The starting design is a 116-residue nanobody (VHH) directed at a bacterial type II toxin-antitoxin mRNA interferase toxin of the RelE/StbE family. All structures and binding outcomes here are computed, and none is measured.

Target sequence: MIIHVHRRFKKRYVKLSPFLREKIDRVIMLFEQTPFAPSLCNHALVGALKDKRAISVTSDIRIIYEMEGEHAVVLFLDVGRHGQVYK

Starting design: QVQLQESGGGLVQAGGSLRLSCVASGRTSDDLTIVWFRQAPGKERKFVAAINFVLTQYAESVKGRFTISRDNAKNTVHLQMNSLKPEDTAVYYCHSRDYSTGRDYWGKGTQVTVSS

Computed backbone of the complex, before any changes:
Amino acid sequence: MIIHVHRRFKKRYVKLSPFLREKIDRVIMLFEQTPFAPSLCNHALVGALKDKRAISVTSDIRIIYEMEGEHAVVLFLDVGRHGQVYK
Amino acid sequence: QVQLQESGGGLVQAGGSLRLSCVASGRTSDDLTIVWFRQAPGKERKFVAAINFVLTQYAESVKGRFTISRDNAKNTVHLQMNSLKPEDTAVYYCHSRDYSTGRDYWGKGTQVTVSS
């Protein structure tokens, strides 16, 4: 699995607290090893975000991503609160 | 456009070290994901290491021996290769993808040869 990061993900990541950034980093490490680990709540999105997926960092913080070749290549598109990233 | 140029390849004895560089030029103030691949003669191109804003990644065969790093002031990514083995012999390529256009960028490659 090769992970790429979109500029929007970076822009939102740097505005989050150090605590949330550390938690995001740990979630990404878990995702790299086990993308469907139960705690990630990994699921496909619908509607305008068709073909994208989400994983959970906290109860309200999500990472939005897309993939190629069954997670051979992953692009982290966005991170933030549920209402912020599903727009 | 992004242009990538590798340097730092050469001939080294087993157990030795080399430092590769990938210089990115053209438009980019973004945090590019830079990926190193290698291709031995008659074999498929294989992942070696990647660096982005969040993390570094390594192929299992190089973990603990290779270190990827970035010098943003020079738009340069380095691959420090220690404890080299003959099986590390390959052409090393750096790669990036612009996700706004879907374009892939490849360097021309730099040869690394590790003698026993």

Numbering is sequential along each chain, not by antibody convention. The binder lies along the target's N-terminal strand, where its Thr33 (CDR1), Asn52 and Gln57 (both CDR2) hydrogen-bond to the backbone and framework Phe47 covers target Ile2. Binder Phe53, Val54 and Leu55 rest on helical parts of the target. Binder Asp30 and Arg97 form salt bridges with target Arg7 and Glu68, respectively, and CDR3 Tyr99 meets target His4 and Leu75. Each trial edits the reference, the best design so far.

## Trial 1

When introduced into this binder, glutamine 57 to histidine is predicted to impair binding severely. Gln57 hydrogen-bonds to target Glu32 and the backbone of Met1 and Ile3. The variant cannot be placed reliably, perhaps because a rigid ring cannot reach all these partners.

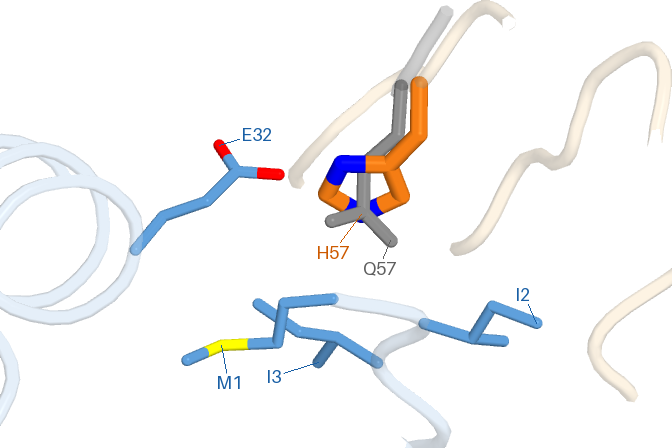
Glutamine 57 (gray) to histidine (orange), with target Met1, Ile3 and Glu32 (blue). Each close-up shows one of several predicted models, with close polar atoms joined by dashes; a bond that most other predictions lack is treated as absent in the text.

## Trial 2

For phenylalanine 53 to methionine, the prediction is worse binding. Methionine keeps the ring's contacts with target Lys10 and Tyr13 and adds Val5. Binder Leu55, however, loses target Ile3, which may contribute.

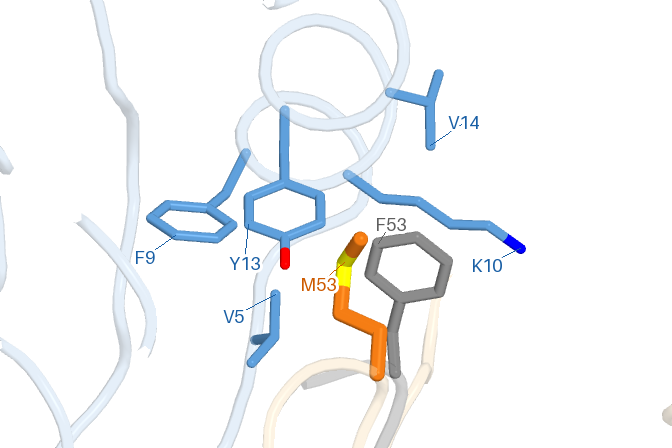
Phenylalanine 53 to methionine, with target Val5, Lys10 and Tyr13.

## Trial 3

For predicted binding, threonine 33 to arginine is highly detrimental. Thr33 lies against target His4 and hydrogen-bonds to the Val5 backbone. No convincing complex emerges with arginine, which is probably too long to sit so near the strand.

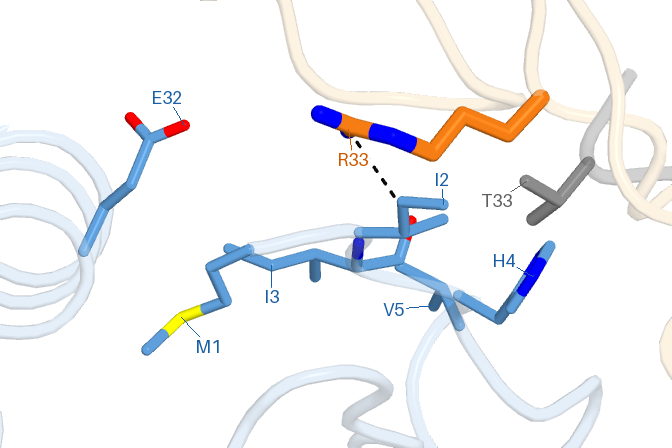
Threonine 33 to arginine, with target His4 and Val5.

## Trial 4

Modeling suggests that aspartate 31 to asparagine with threonine 33 to leucine greatly loosens binding. Asp31 only grazes target Val5, whereas Thr33 bonds to its backbone. The variant's placement is uncertain, and this trial does not separate the edits.

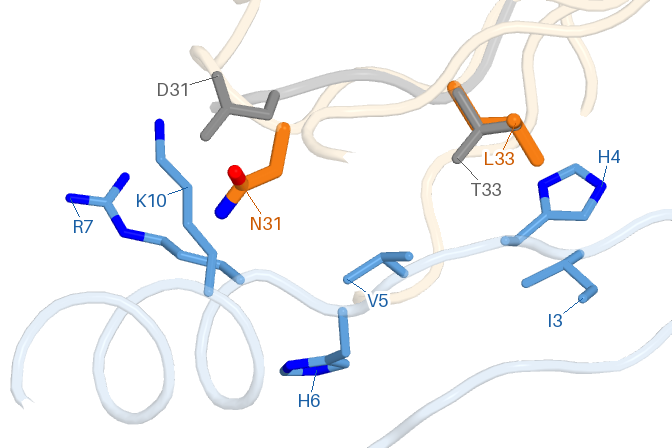
Aspartate 31 to asparagine and threonine 33 to leucine, superimposed on the earlier pose, with target His4 and Val5.

## Trial 5

Phenylalanine 53 to tyrosine is likely neutral for computed binding. The ring keeps target Lys10 but loses Tyr13, suggesting some tolerance in this helical patch. The edit is not kept.

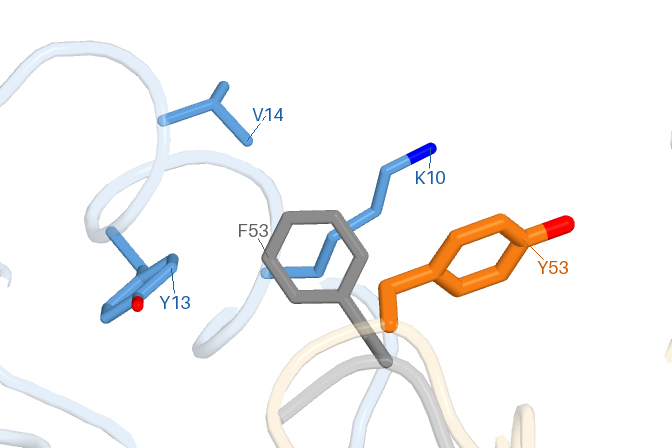
Phenylalanine 53 to tyrosine, with target Lys10 and Tyr13.

## Trial 6

In this binder, asparagine 52 to glycine is expected to impair binding sharply. Asn52 bonds to the backbone of target Ile3 and touches Val5. Glycine has no side chain and may make the loop more flexible, which could explain why no dependable pose is found.

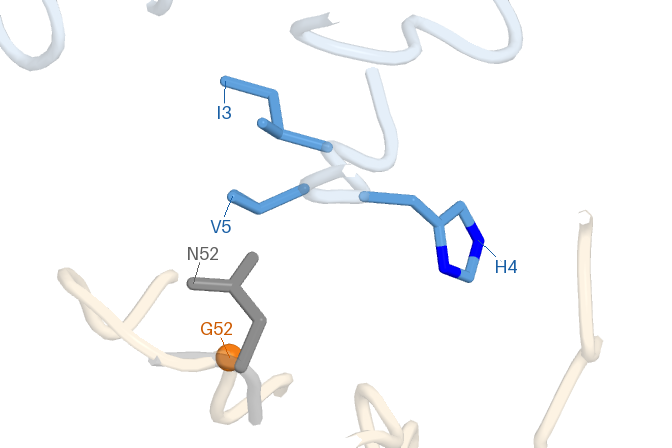
Asparagine 52 to glycine, with target Ile3 and Val5.

## Trial 7

For threonine 33 to leucine alone, the prediction is far worse binding. Leucine lacks a hydroxyl to offer the backbone of target Val5, and the complex is again poorly defined. This edit would suffice to explain trial 4.

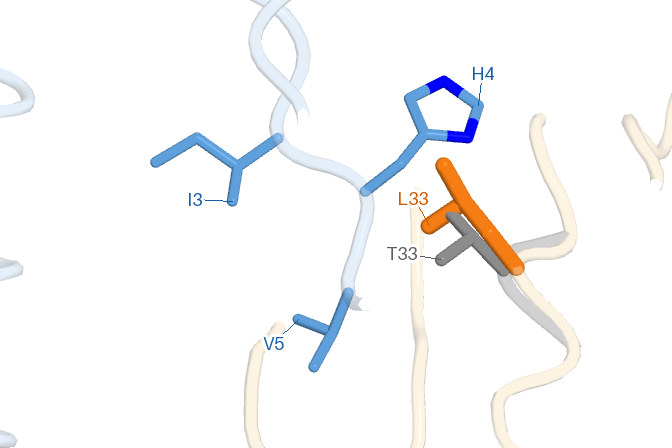
Threonine 33 to leucine, superimposed on the earlier pose, with target His4 and Val5.

## Trial 8

For modeled binding, glutamine 57 to lysine is strongly detrimental. Although lysine could pair with target Glu32, no reliable pose results. As with histidine, the likely loss is an amide that both donates and accepts hydrogen bonds along the strand.

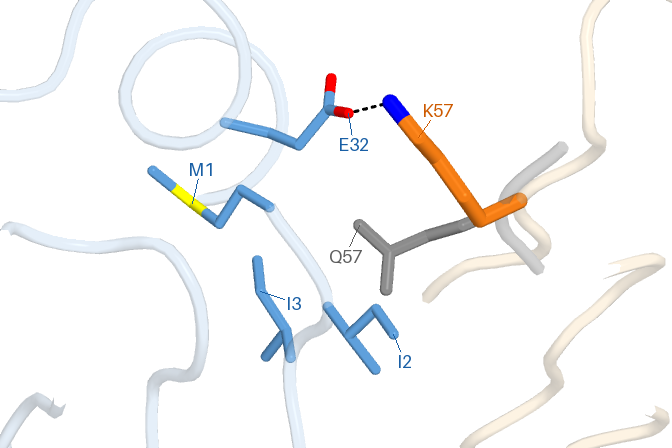
Glutamine 57 to lysine, with target Met1, Ile3 and Glu32.

## Trial 9

The modeled complex suggests that aspartate 31 to lysine loosens binding. A marginal contact with target Val5 gives way to no consistent contact, and binder Leu55 loses target Ile3. Positive charge may be unwelcome near the target's basic helix.

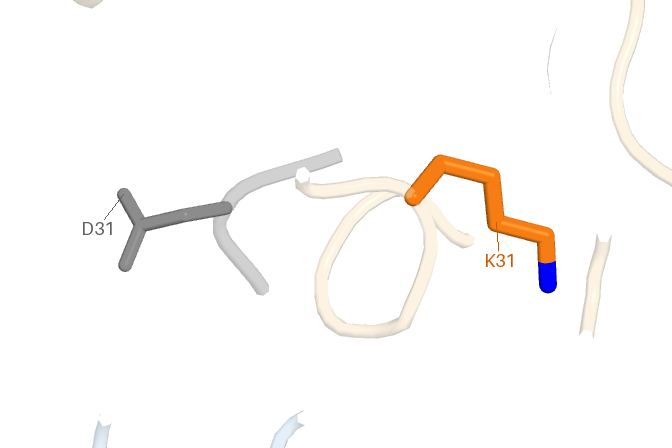
Aspartate 31 to lysine, with the old binder superimposed on the new pose and no target residue close enough to draw.

## Trial 10

Leucine 55 to isoleucine is predicted to benefit binding relative to the reference, still the starting design. Ile55 retains target Ile3 and Ile28 and adds Glu32, while binder Val54 gains target Tyr13. Branching nearer the backbone may fit this largely nonpolar patch better. This variant becomes the reference.

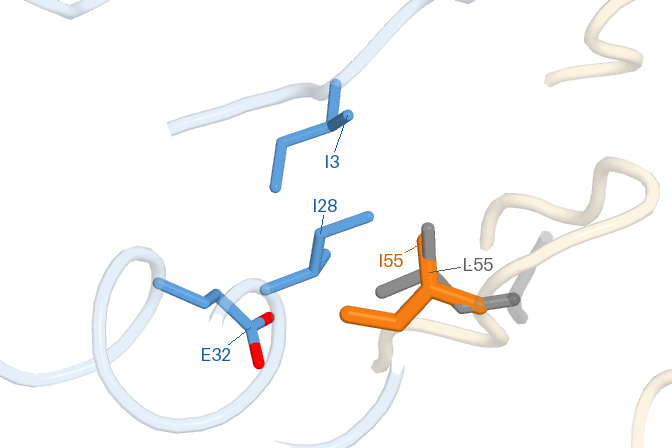
Leucine 55 to isoleucine, with target Ile3, Ile28 and Glu32.

## Trial 11

Introduced together, threonine 33 to arginine and phenylalanine 53 to tyrosine greatly impair predicted binding. In the reference, Thr33 touches target His4, and Phe53 meets target Val5, Phe9, Lys10 and Tyr13. The variant has no trustworthy placement, and trials 3 and 5 point to arginine as the cause.

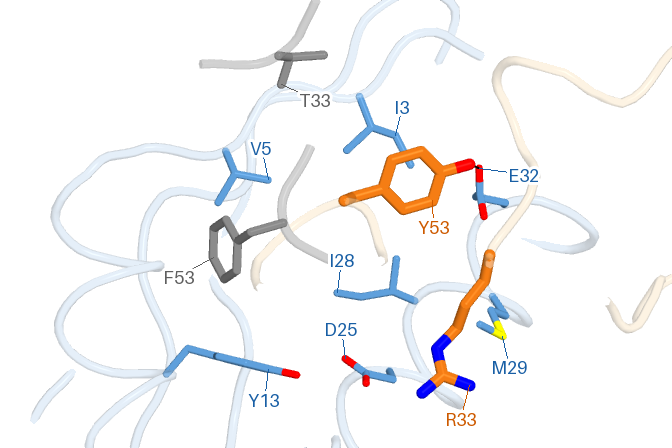
Threonine 33 to arginine and phenylalanine 53 to tyrosine, with target Ile3, Val5 and Tyr13.

## Trial 12

For valine 35 to phenylalanine, the computed call is much worse. Val35, in CDR1, sits against target Ile2. The variant fails to settle into a clear pose, plausibly because the ring crowds the strand.

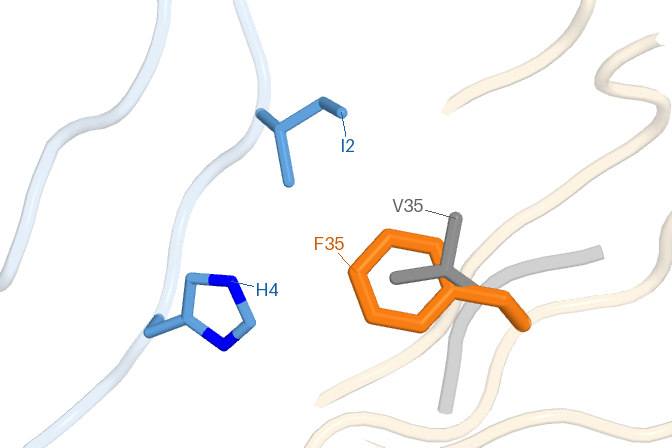
Valine 35 to phenylalanine, with target Ile2 and His4.

## Trial 13

For predicted binding, leucine 32 to aspartate with tyrosine 99 to histidine is beneficial. Leu32 has no stable target contact, whereas Asp32 forms a salt bridge with target Lys10 and a backbone-to-backbone hydrogen bond with Val5. His99 keeps target Leu75 and trades His4 packing for a hydrogen bond to Glu68.

Binder Ser29 and Asp30 gain hydrogen bonds to target Arg7, although some packing on target Ile2 and Tyr13 is lost. CDR1 appears better engaged, but neither edit can be credited alone. Both are carried forward.

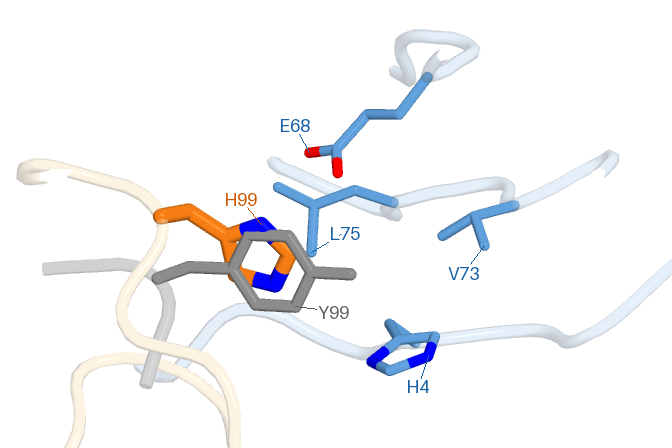
Tyrosine 99 to histidine, with target His4, Glu68 and Leu75.

## Trial 14

Modeling suggests that threonine 33 to tyrosine loosens binding drastically. Threonine's contacts with target His4 and the Val5 backbone give way to an uncertain complex. Like arginine and leucine, tyrosine seems too large here.

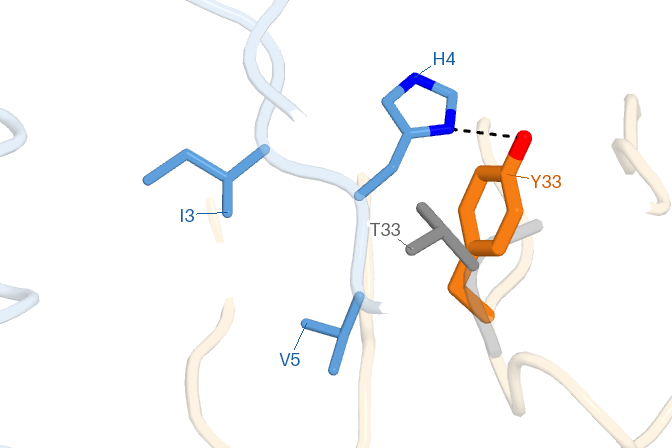
Threonine 33 to tyrosine, with target His4 and Val5.

## Trial 15

Histidine 99 to phenylalanine is expected to be neutral for binding. The ring keeps target Leu75, loses the Glu68 hydrogen bond and adds His4 and Val73, while binder Asp31 gains a bond to the target Val5 backbone. These changes may offset each other. His99 stays.

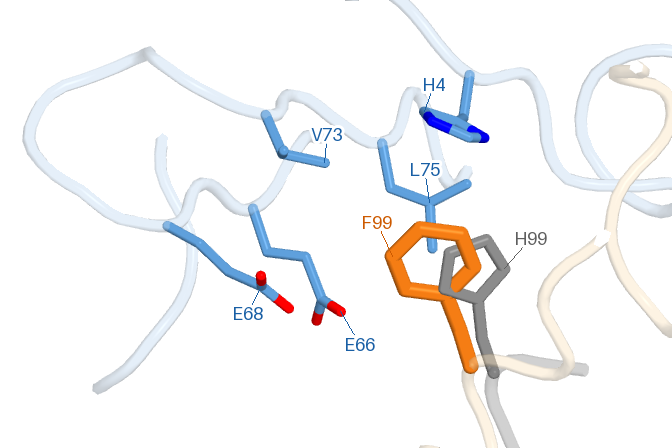
Histidine 99 to phenylalanine, with target His4, Glu68, Val73 and Leu75.

## Trial 16

When introduced into the reference, phenylalanine 53 to valine improves predicted binding. Valine keeps target Lys10 and Tyr13 but releases Val5 and Phe9. Binder Val54 now reaches target Phe9 and Tyr13, and binder Asp32 leans on target Lys10, though binder Ser29 loses its bond to target Arg7. The smaller residue may let its neighbors settle closer. The edit is kept.

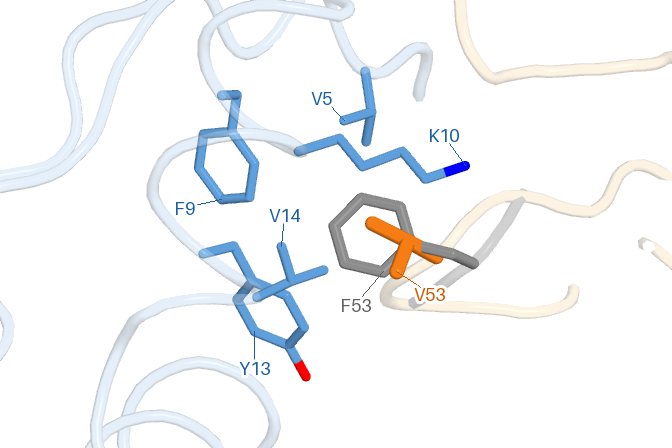
Phenylalanine 53 to valine, with target Val5, Phe9, Lys10 and Tyr13.

## Trial 17

For glutamine 57 to asparagine with histidine 99 to tyrosine, the prediction is far worse binding. Asn57 still bonds to target Ile3 and Glu32 but loses the packing against them and the Met1 bond. Tyr99 adds target His4 to the existing Leu75 contact. The shorter amide is the likelier cause, given trials 1 and 8, but is not tested alone. Neither edit is kept.

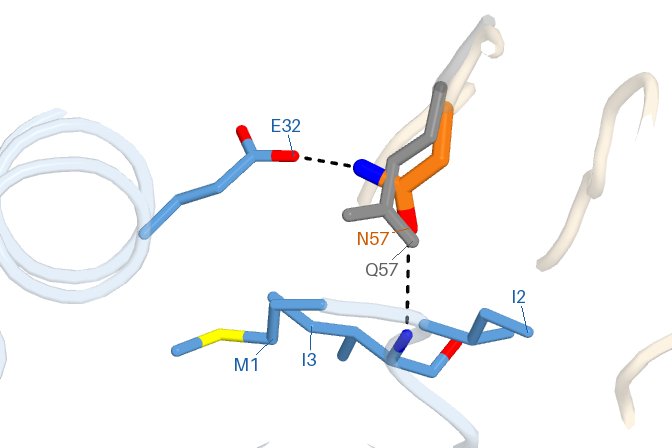
Glutamine 57 to asparagine, with target Met1, Ile3 and Glu32.

## Resulting design

The best design, from trial 16, is predicted to bind far better than the start. It carries leucine 32 to aspartate, phenylalanine 53 to valine, leucine 55 to isoleucine and tyrosine 99 to histidine.

Final sequence: QVQLQESGGGLVQAGGSLRLSCVASGRTSDDDTIVWFRQAPGKERKFVAAINVVITQYAESVKGRFTISRDNAKNTVHLQMNSLKPEDTAVYYCHSRDHSTGRDYWGKGTQVTVSS

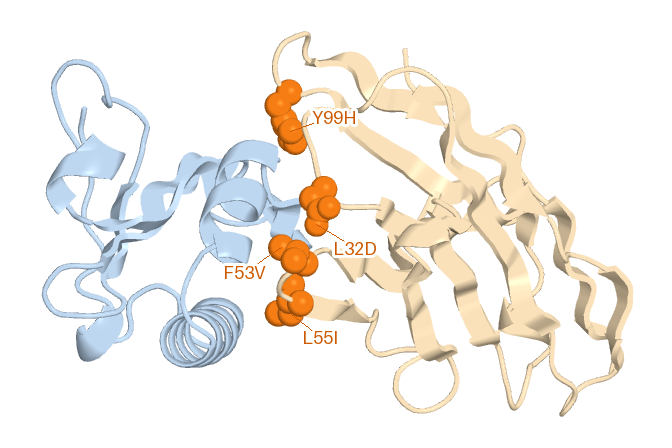
The final complex, with the target pale blue, the binder pale orange and the changed side chains as orange spheres.

The predictions favor a binder that hydrogen-bonds to the backbone of the target's N-terminal strand through precisely sized polar side chains: Thr33, Asn52 and Gln57. Beside these anchors, they favor compact, branched hydrophobic residues at binder positions 53 to 55, facing target Ile3, Phe9, Tyr13 and Ile28. Charge pairing accompanies this fit, with binder Asp32 opposite target Lys10 and binder Arg97 opposite target Glu68, although Asp32 is introduced only alongside His99 and Arg97 is never varied. Binder position 99 accepts histidine or phenylalanine against target Leu75.

In the binder, the predictions disfavor added bulk at 33 or 35, glycine at 52, methionine at 53, lysine at 31 and the tested replacements of Gln57.